User: The target is an acetyltransferase from Lactobacillales.

Target sequence: MIKKISQMTHTQLDRLMVIWLNSNSDAHEFIGQDYWKSHEVEVRAALPNAEIYVYETEDEILGFIGLIDNYIAGLFVDKAYRGLGIGRQLLAEAKKEKDDLQLQVFVKNTQAVTFYQSQDFAILTTQLDEKTNETELVMTWVKK

Starting minibinder sequence: MPNFAIFARSPERFEEFLKGLSLKSLRFIVSLAEELAERYPGDPDFEEKKRLAEEYLRRKEAQ

Structure prediction before any mutation:
């Protein structure tokens, strides 16, 4: 079940931070976990007031998507629950809320690139991420 | 930079990101910049980004 968080509890925030760190560490071995840990303070500060939709079972949050206007700031699914369509459902919620969407994804994160292409996102351009020295794709989706 | 690390951007990329934001999202970014500048007092990168975000908010509010 997908819902929008309006008043994020400390327990919800802690759970989102676990998903965020584990997902980025798993998807980005070419960068390393210490990079993501170094941004935890910023991300923890950002999430309570961001536009957040969660996929939630009776007992826990299994994934979330965060938006800033039409920019997908992040889409994350607990590793144990991947391949069950959770990411597609979270993305479908974002598509319902916005007329177009944009995101950035590292070229080496091939699973994410393939996923977004399967969801009708197209590559708009590429750019270098100066902090990691890794190439990113800028991808966009437009509602018809 | 994906993954909510908005302030990890270079100053140039951060400014580019600000240019496309709605009033609501600029207010969100200013609030976040204020919090980060307080947590890291004297950090010139966070201070510069705070000033940039505040300037873009002022411009947007003047519309």
């Amino acid at each position: 079940m997908i819902k929008k968080i309006s008043q994020m509890t400390h327990t919800q925030l802690d759970r989102l931070m676990v998903i965020w760190l584990n997902s980025n560490s798993d998807a980005h071995e070419f960068i390393g976990q210490d990079y993501w840990k170094s941004h935890e303070v910023e991300v923890r500060a950002a999430l309570p007031n961001a536009e957040i939709y969660v996929y939630e079972t009776e007992d826990e949050i299994l994934g979330f998507i965060g938006l800033i206007d039409n920019y997908i700031a992040g889409l994350f699914v607990d590793k144990a629950y991947r391949g069950l369509g959770i990411g597609r459902q979270l993305l479908a919620e974002a598509k319902k809320e916005k007329d177009d969407l944009q995101l950035q994804v590292f070229v080496k994160n091939t699973q994410a690139v393939t996923f977004y292409q399967s969801q009708d996102f197209a590559i708009l351009t590429t750019q270098l991420d100066e902090k990691t020295n890794e190439t990113e794709l800028v991808m966009t989706w437009v509602k018809k | 930079m994906p993954n909510f690390a908005i302030f990890a951007r270079s100053p140039e990329r951060f400014e580019e990101f600000l240019k496309g934001l709605s009033l609501k999202s600029l207010r969100f970014i200013v609030s976040l910049a204020e919090e980060l500048a307080e947590r890291y007092p004297g950090d010139p990168d966070f201070e510069e980004k705070k000033r940039l975000a505040e300037e873009y908010l002022r411009r947007k509010e003047a519309q």

Reply: All structures and changes in binding described here are computed predictions, not measurements.

User: For binding to the target, is the N3G+A5L design an upgrade or a downgrade?

Reply: A predicted upgrade, so it becomes the parent. In the binder's N-terminal loop, G3 keeps a backbone hydrogen bond to target W20 but gives up asparagine's other contacts, including a hydrogen bond to N24. L5 reaches beyond target H39 to Y35 and W36. Leucine plausibly suits this aromatic patch, though this design cannot separate the mutations.

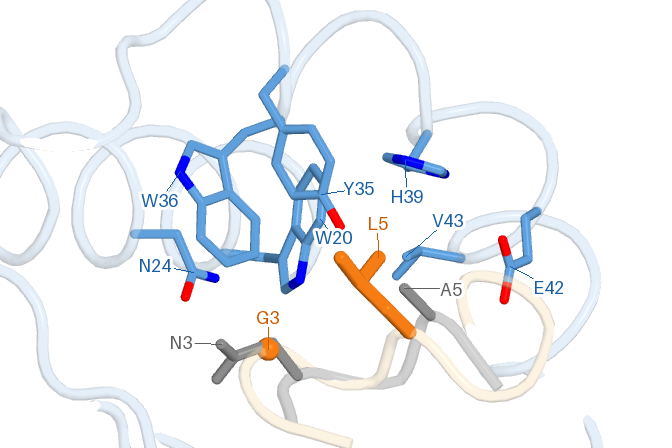
N3G+A5L near target W20, N24, Y35, W36 and H39, with old side chains gray, new ones orange and target residues blue. The close-ups each come from a single predicted structure, whose polar contacts are dashed; the text follows the consensus of the predictions, so the two can differ.

User: Does R9Q tend to improve or spoil binding?

Reply: Neither, by the predictions. Binder loop residue R9 has a hydrogen bond to target Q104 and a salt bridge to E136, while glutamine makes no lasting contact. Those links appear dispensable, and the parent stays.

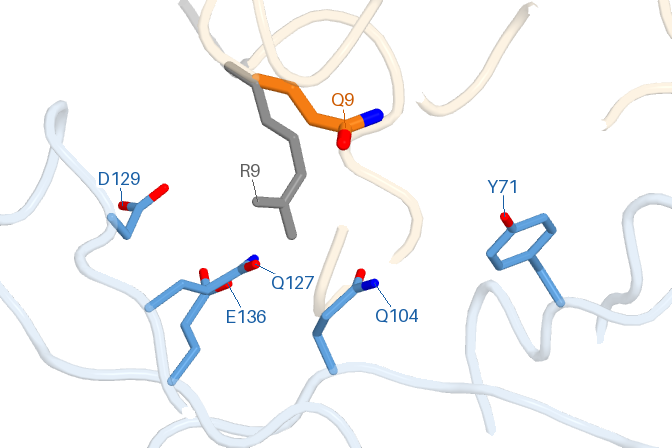
R9Q near target Q104 and E136.

User: Would F28Q bind any differently from the parent?

Reply: Yes, more weakly in the model. F28, in the binder's second helix, lies against target A46, N49, A50 and I68, whereas glutamine only grazes N49. A polar amide probably covers this largely nonpolar surface poorly.

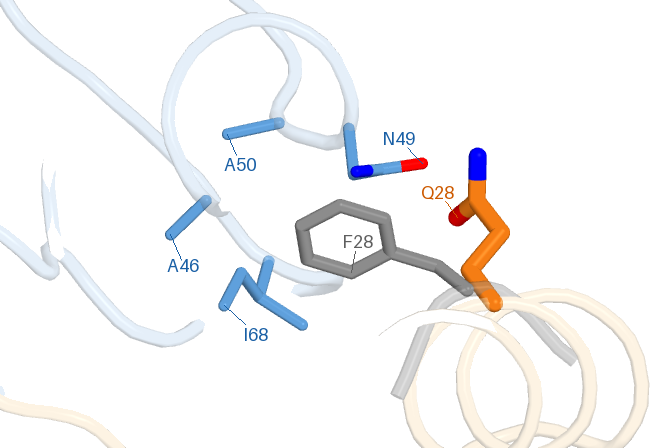
F28Q near target A46, N49, A50 and I68.

User: If the parent acquires L5F+F7L, which way does binding move?

Reply: Sharply downward, the predictions say. Binder F5 adds target W20 and V43 to leucine's contacts. L7 keeps its backbone hydrogen bond to target E42 but no longer rests against that residue. Crowding at position 5 or lost packing at 7 could be responsible.

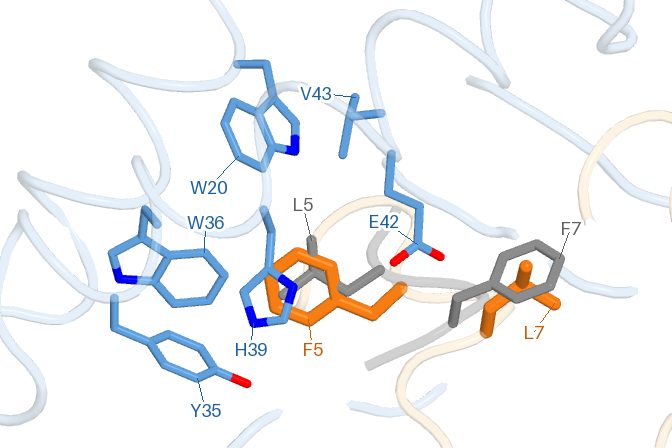
L5F+F7L near target W20, W36, E42 and V43.

User: Does M1P hold the target more tightly?

Reply: Yes, as modelled, and it becomes the parent. The binder's first residue trades contact with target A73 and a backbone hydrogen bond to Q104 for a backbone bond to Y71. Binder P2 exchanges target E136 for V105, and binder R9 bonds to Y71. Proline's rigidity may help settle the tip of the loop.

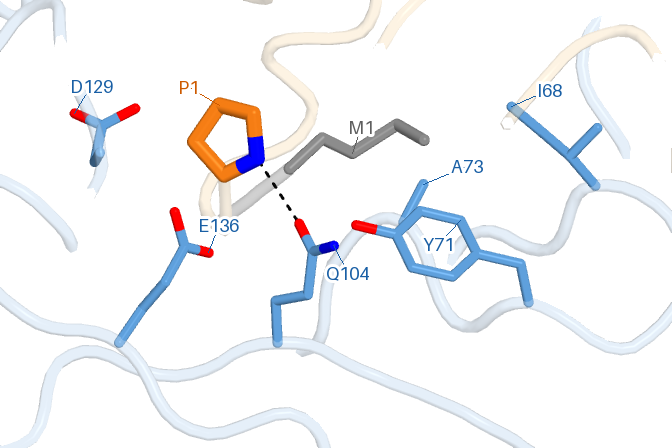
M1P near target Y71, A73 and Q104.

User: What is the expected outcome of L5E relative to the parent?

Reply: Binding is likely impaired. Glutamate hydrogen-bonds to target W20 and touches V43, but loses Y35, and binder G3 loses its own bond to W20. Placing a charge among these aromatic residues probably costs more than it returns.

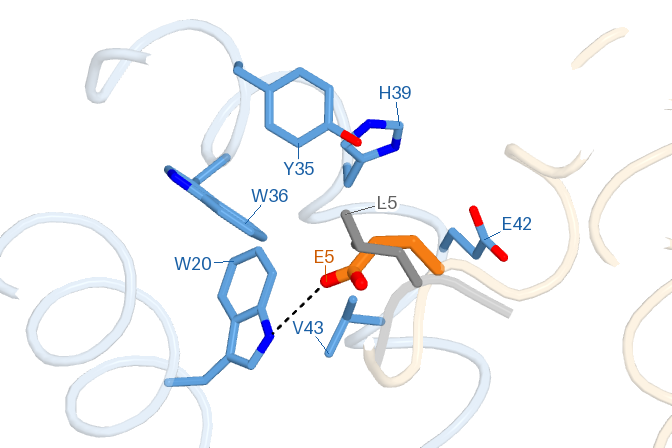
L5E near target W20, Y35, W36 and V43.

User: Is R13K an upgrade or a downgrade?

Reply: Neither; it is a predicted sideways move. In the binder's first helix, arginine leans on target Q127, while lysine bonds to the L128 backbone and forms a salt bridge with E130. Either basic residue seems to serve, and the parent stays.

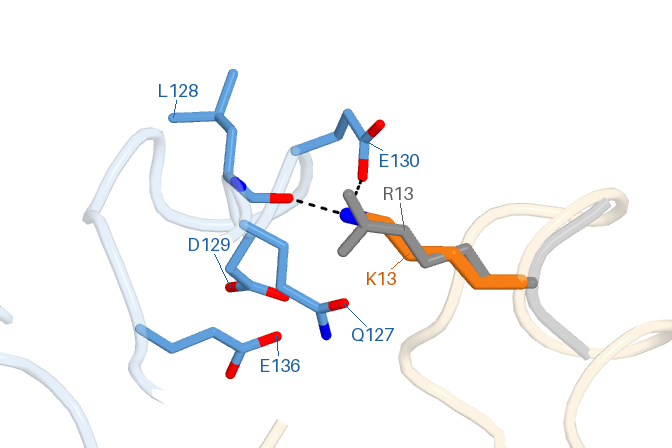
R13K near target Q127, L128 and E130.

User: Does G3I improve or spoil binding?

Reply: It is predicted to spoil it badly. Isoleucine keeps the backbone bond to target W20, presses against W20, N24 and W36, and adds a backbone bond to A73. These gains do not explain the loss, though a branched, nonpolar side chain may strain the loop or fit poorly beside polar N24.

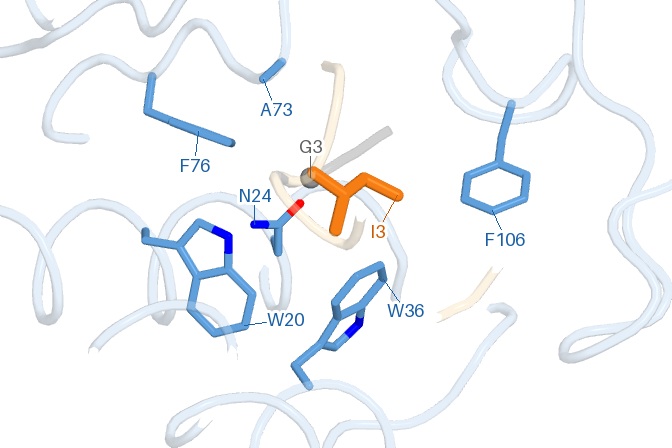
G3I near target W20, N24, W36 and A73.

User: Would K24Y+L32K bind any differently?

Reply: Yes, more weakly by prediction. Both positions are in the binder's second helix. Y24 merely brushes target N49, where lysine had no lasting contact. K32 keeps target A45 and bonds to N49 but loses A46. Losing leucine's nonpolar cover is a plausible cause, though neither mutation is tested alone.

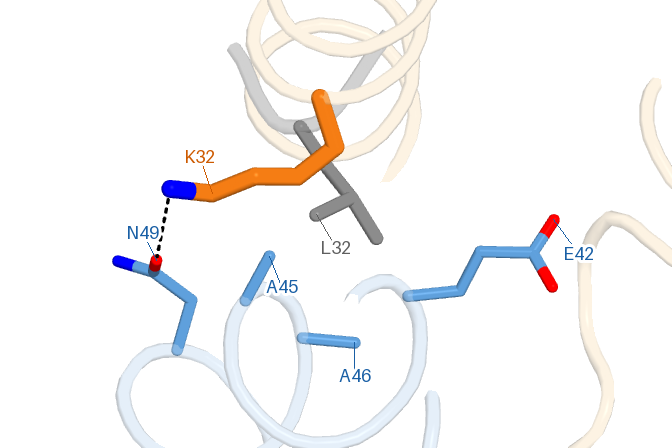
L32K near target A45, A46 and N49.

User: With I6K, which direction does binding move?

Reply: Steeply downward in the model, and the binder shifts position. Binder I6 touches target I68 and bonds through its backbone to E42. Lysine loses both and only skims F106, D129 and E136, while binder P1 and P2 lose contacts too. A new salt bridge from binder D45 to target K131 does not compensate, suggesting that isoleucine helps seat the loop.

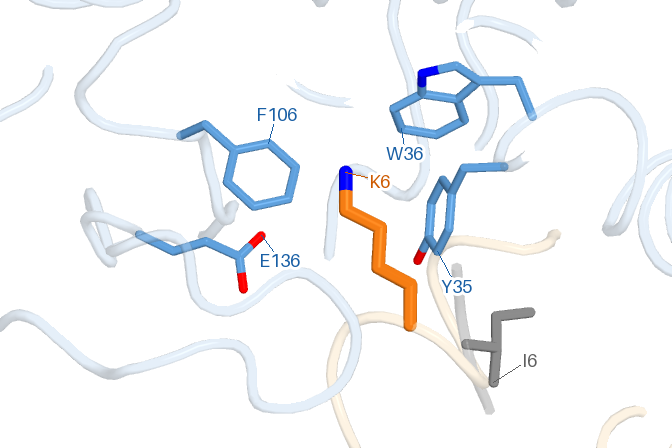
I6K near target F106 and E136, with the old binder laid onto the new pose.

User: Does F4M+R39F hold on more tightly?

Reply: Seemingly not; its predicted grip stays similar, so the parent stays. Binder F4 fills a pocket lined by target A46, L47, A50, I52, G66, A73 and F76. Methionine keeps A73 and F76, including the backbone bond to A73, and otherwise moves to W20, V43 and G74. Binder F39 meets target V41 more fully than arginine does. Methionine may be an adequate nonpolar filler, unless the mutations offset each other.

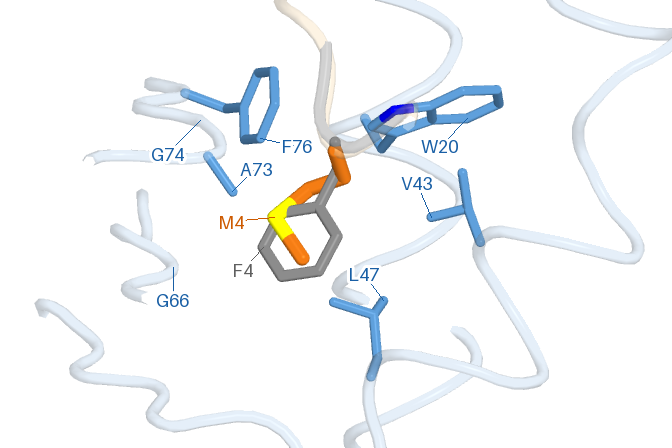
F4M near target W20, V43, L47, A73 and F76.

User: What is expected of E35I?

Reply: Binding is likely comparable to the parent's. This position in the binder's second helix only grazes target A45 with either side chain, so added hydrophobicity probably has little to act on.

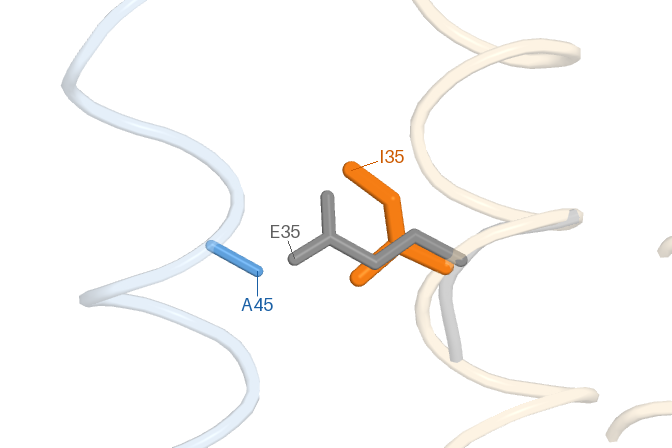
E35I near target A45.

User: Is G3N+R13K an upgrade or a downgrade?

Reply: Neither, as computed, and it is not kept. Binder N3 regains its hydrogen bond to target N24, its backbone bond to A73 and its contacts with W36 and F76. Binder K13 again reaches target L128 and E130. Since R13K alone changes little, asparagine seems about as good as glycine here, hinting that A5L drives the earlier gain.

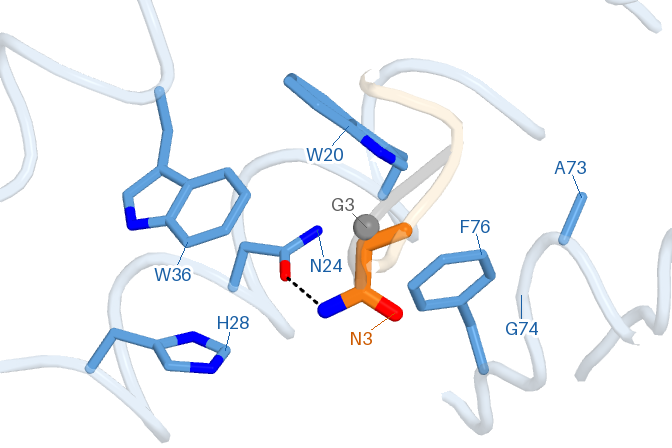
G3N near target N24, W36, A73 and F76.

User: Does F4N improve or spoil binding?

Reply: The predictions say it spoils it. Asparagine keeps the backbone bond to target A73 but touches only that residue and W20, leaving most of the hydrophobic pocket unfilled, which is the likely cost. New salt bridges from binder R13 to target D129 and E136 do not make up for it.

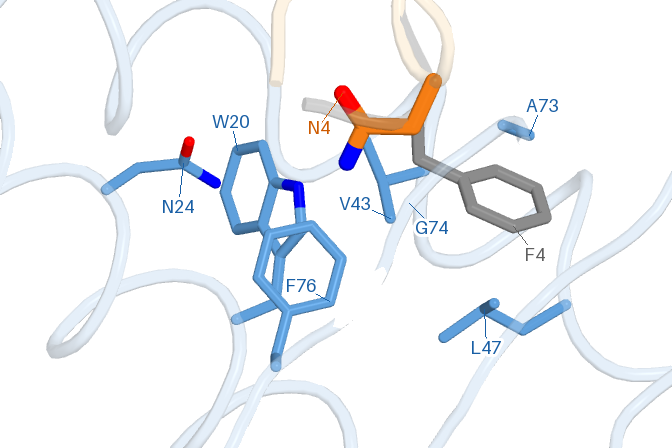
F4N near target W20, L47, A73 and F76.

User: Would I29L bind any differently?

Reply: Essentially no differently, as modelled. I29, in the binder's second helix, just brushes target I68, and leucine makes no lasting contact, so there seems to be little to lose.

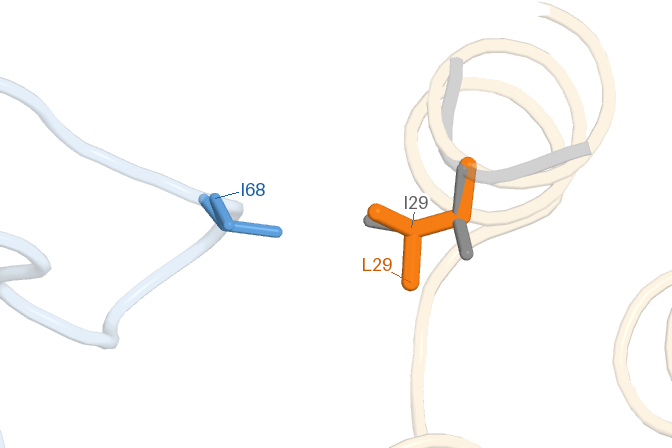
I29L near target I68.

User: If the parent acquires R39W, where does binding go?

Reply: Probably nowhere; the prediction stays flat. Like arginine, tryptophan at this binder position only skims target V41, so its large ring apparently goes unused.

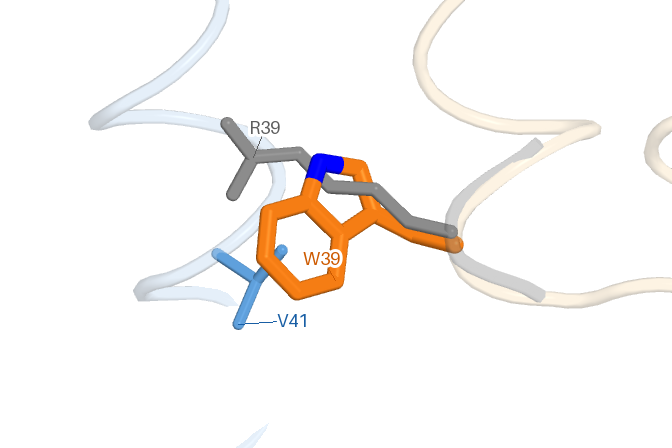
R39W near target V41.

User: Does S25R grip more tightly?

Reply: No, its predicted grip loosens greatly. S25, early in the binder's second helix, hydrogen-bonds to target D69. Arginine replaces that with a bond to the N49 backbone, a salt bridge to E51 and contact with I68 and D69, while binder F28 loses target A50. The long side chain may disturb a close fit that serine allows.

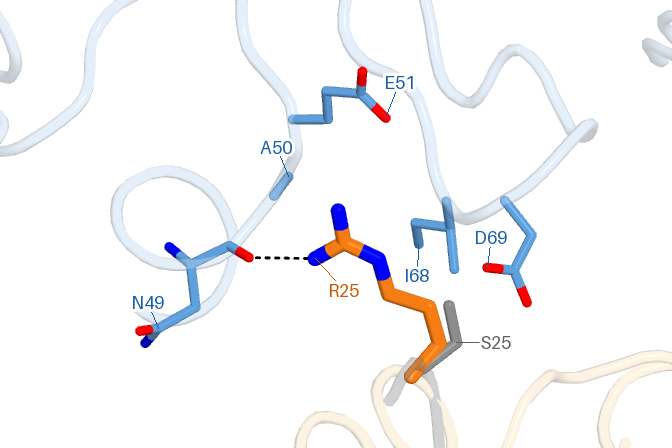
S25R near target N49, E51, I68 and D69.

User: What is the expected outcome of S25M+Y40F?

Reply: Binding is likely impaired. Binder M25 lies against target I68 and D69 without serine's hydrogen bond, and binder F28 loses target A50 and I68. In the loop after the helix, F40 touches target V41 just as tyrosine does. The resemblance to S25R points toward position 25, without isolating it.

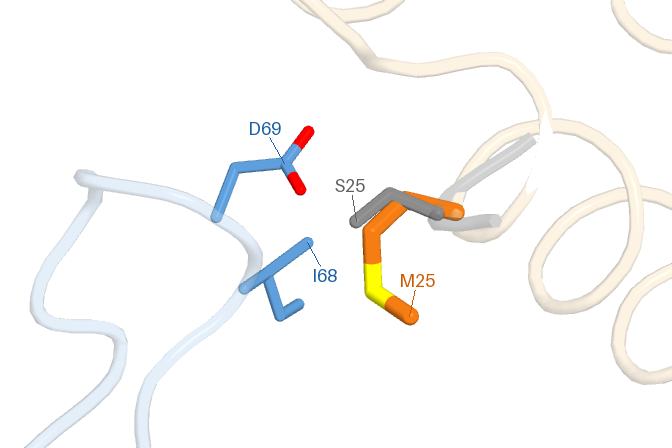
S25M near target I68 and D69.

User: Is P1V+I6W an upgrade or a downgrade?

Reply: A predicted downgrade. Binder V1 bonds through its backbone to target Q104 instead of Y71. W6 keeps target I68 and adds A73 but loses the backbone bond to E42, and binder P2 loses target Q104 and V105. Either losing proline or adding bulk could unsettle the loop.

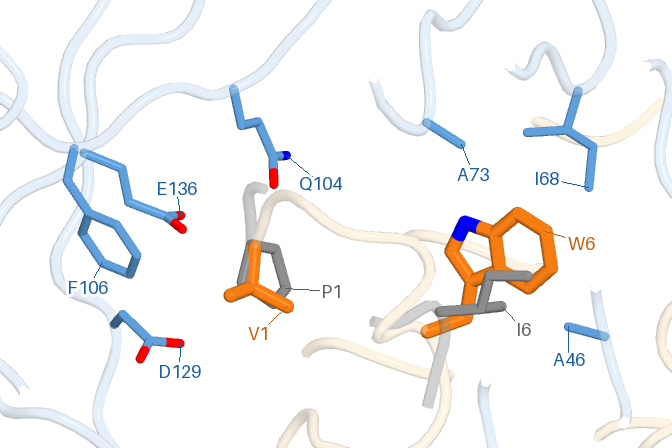
P1V+I6W near target I68, A73 and Q104.

User: Which design is best overall, and what does this target want from a binder?

Reply: The best is M1P+N3G+A5L, predicted to bind far better than the start, with a confidently modelled interface.

Final sequence: PPGFLIFARSPERFEEFLKGLSLKSLRFIVSLAEELAERYPGDPDFEEKKRLAEEYLRRKEAQ

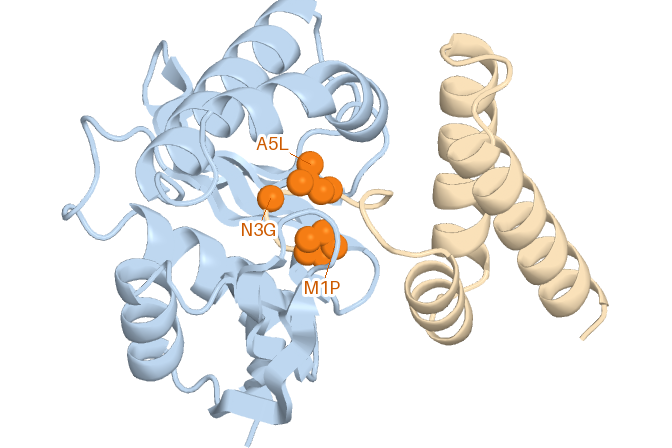
The whole final complex, with the target pale blue, the binder pale orange and side chains that differ from the start as orange spheres.

The predictions favor an interface carried by the binder's N-terminal loop and second helix. In the loop, they favor proline at 1, glycine or asparagine at 3, and phenylalanine, or possibly methionine, at 4 for the pocket around target A73 and F76. Leucine at 5 suits target Y35, W36 and H39, while isoleucine at 6 sits against I68, with the backbone of binder residues 6 and 7 bonding to target E42.

In the helix, they favor a small hydrogen-bonding serine at 25 for target D69, phenylalanine at 28 for the surface around A50 and I68, and probably leucine at 32 for A45 and A46. Binder positions 9, 13, 29, 35 and 39 tolerate the mutations tried.

The predictions argue against polar or charged replacements at 4, 5, 6 and 28, isoleucine at 3 and long side chains at 25. Larger aromatics at 5 and 6 are also suspect, though they appear only in paired mutations. New salt bridges bring no predicted gain here, so the nonpolar fit and the bonds to target E42 and D69 are the features to preserve.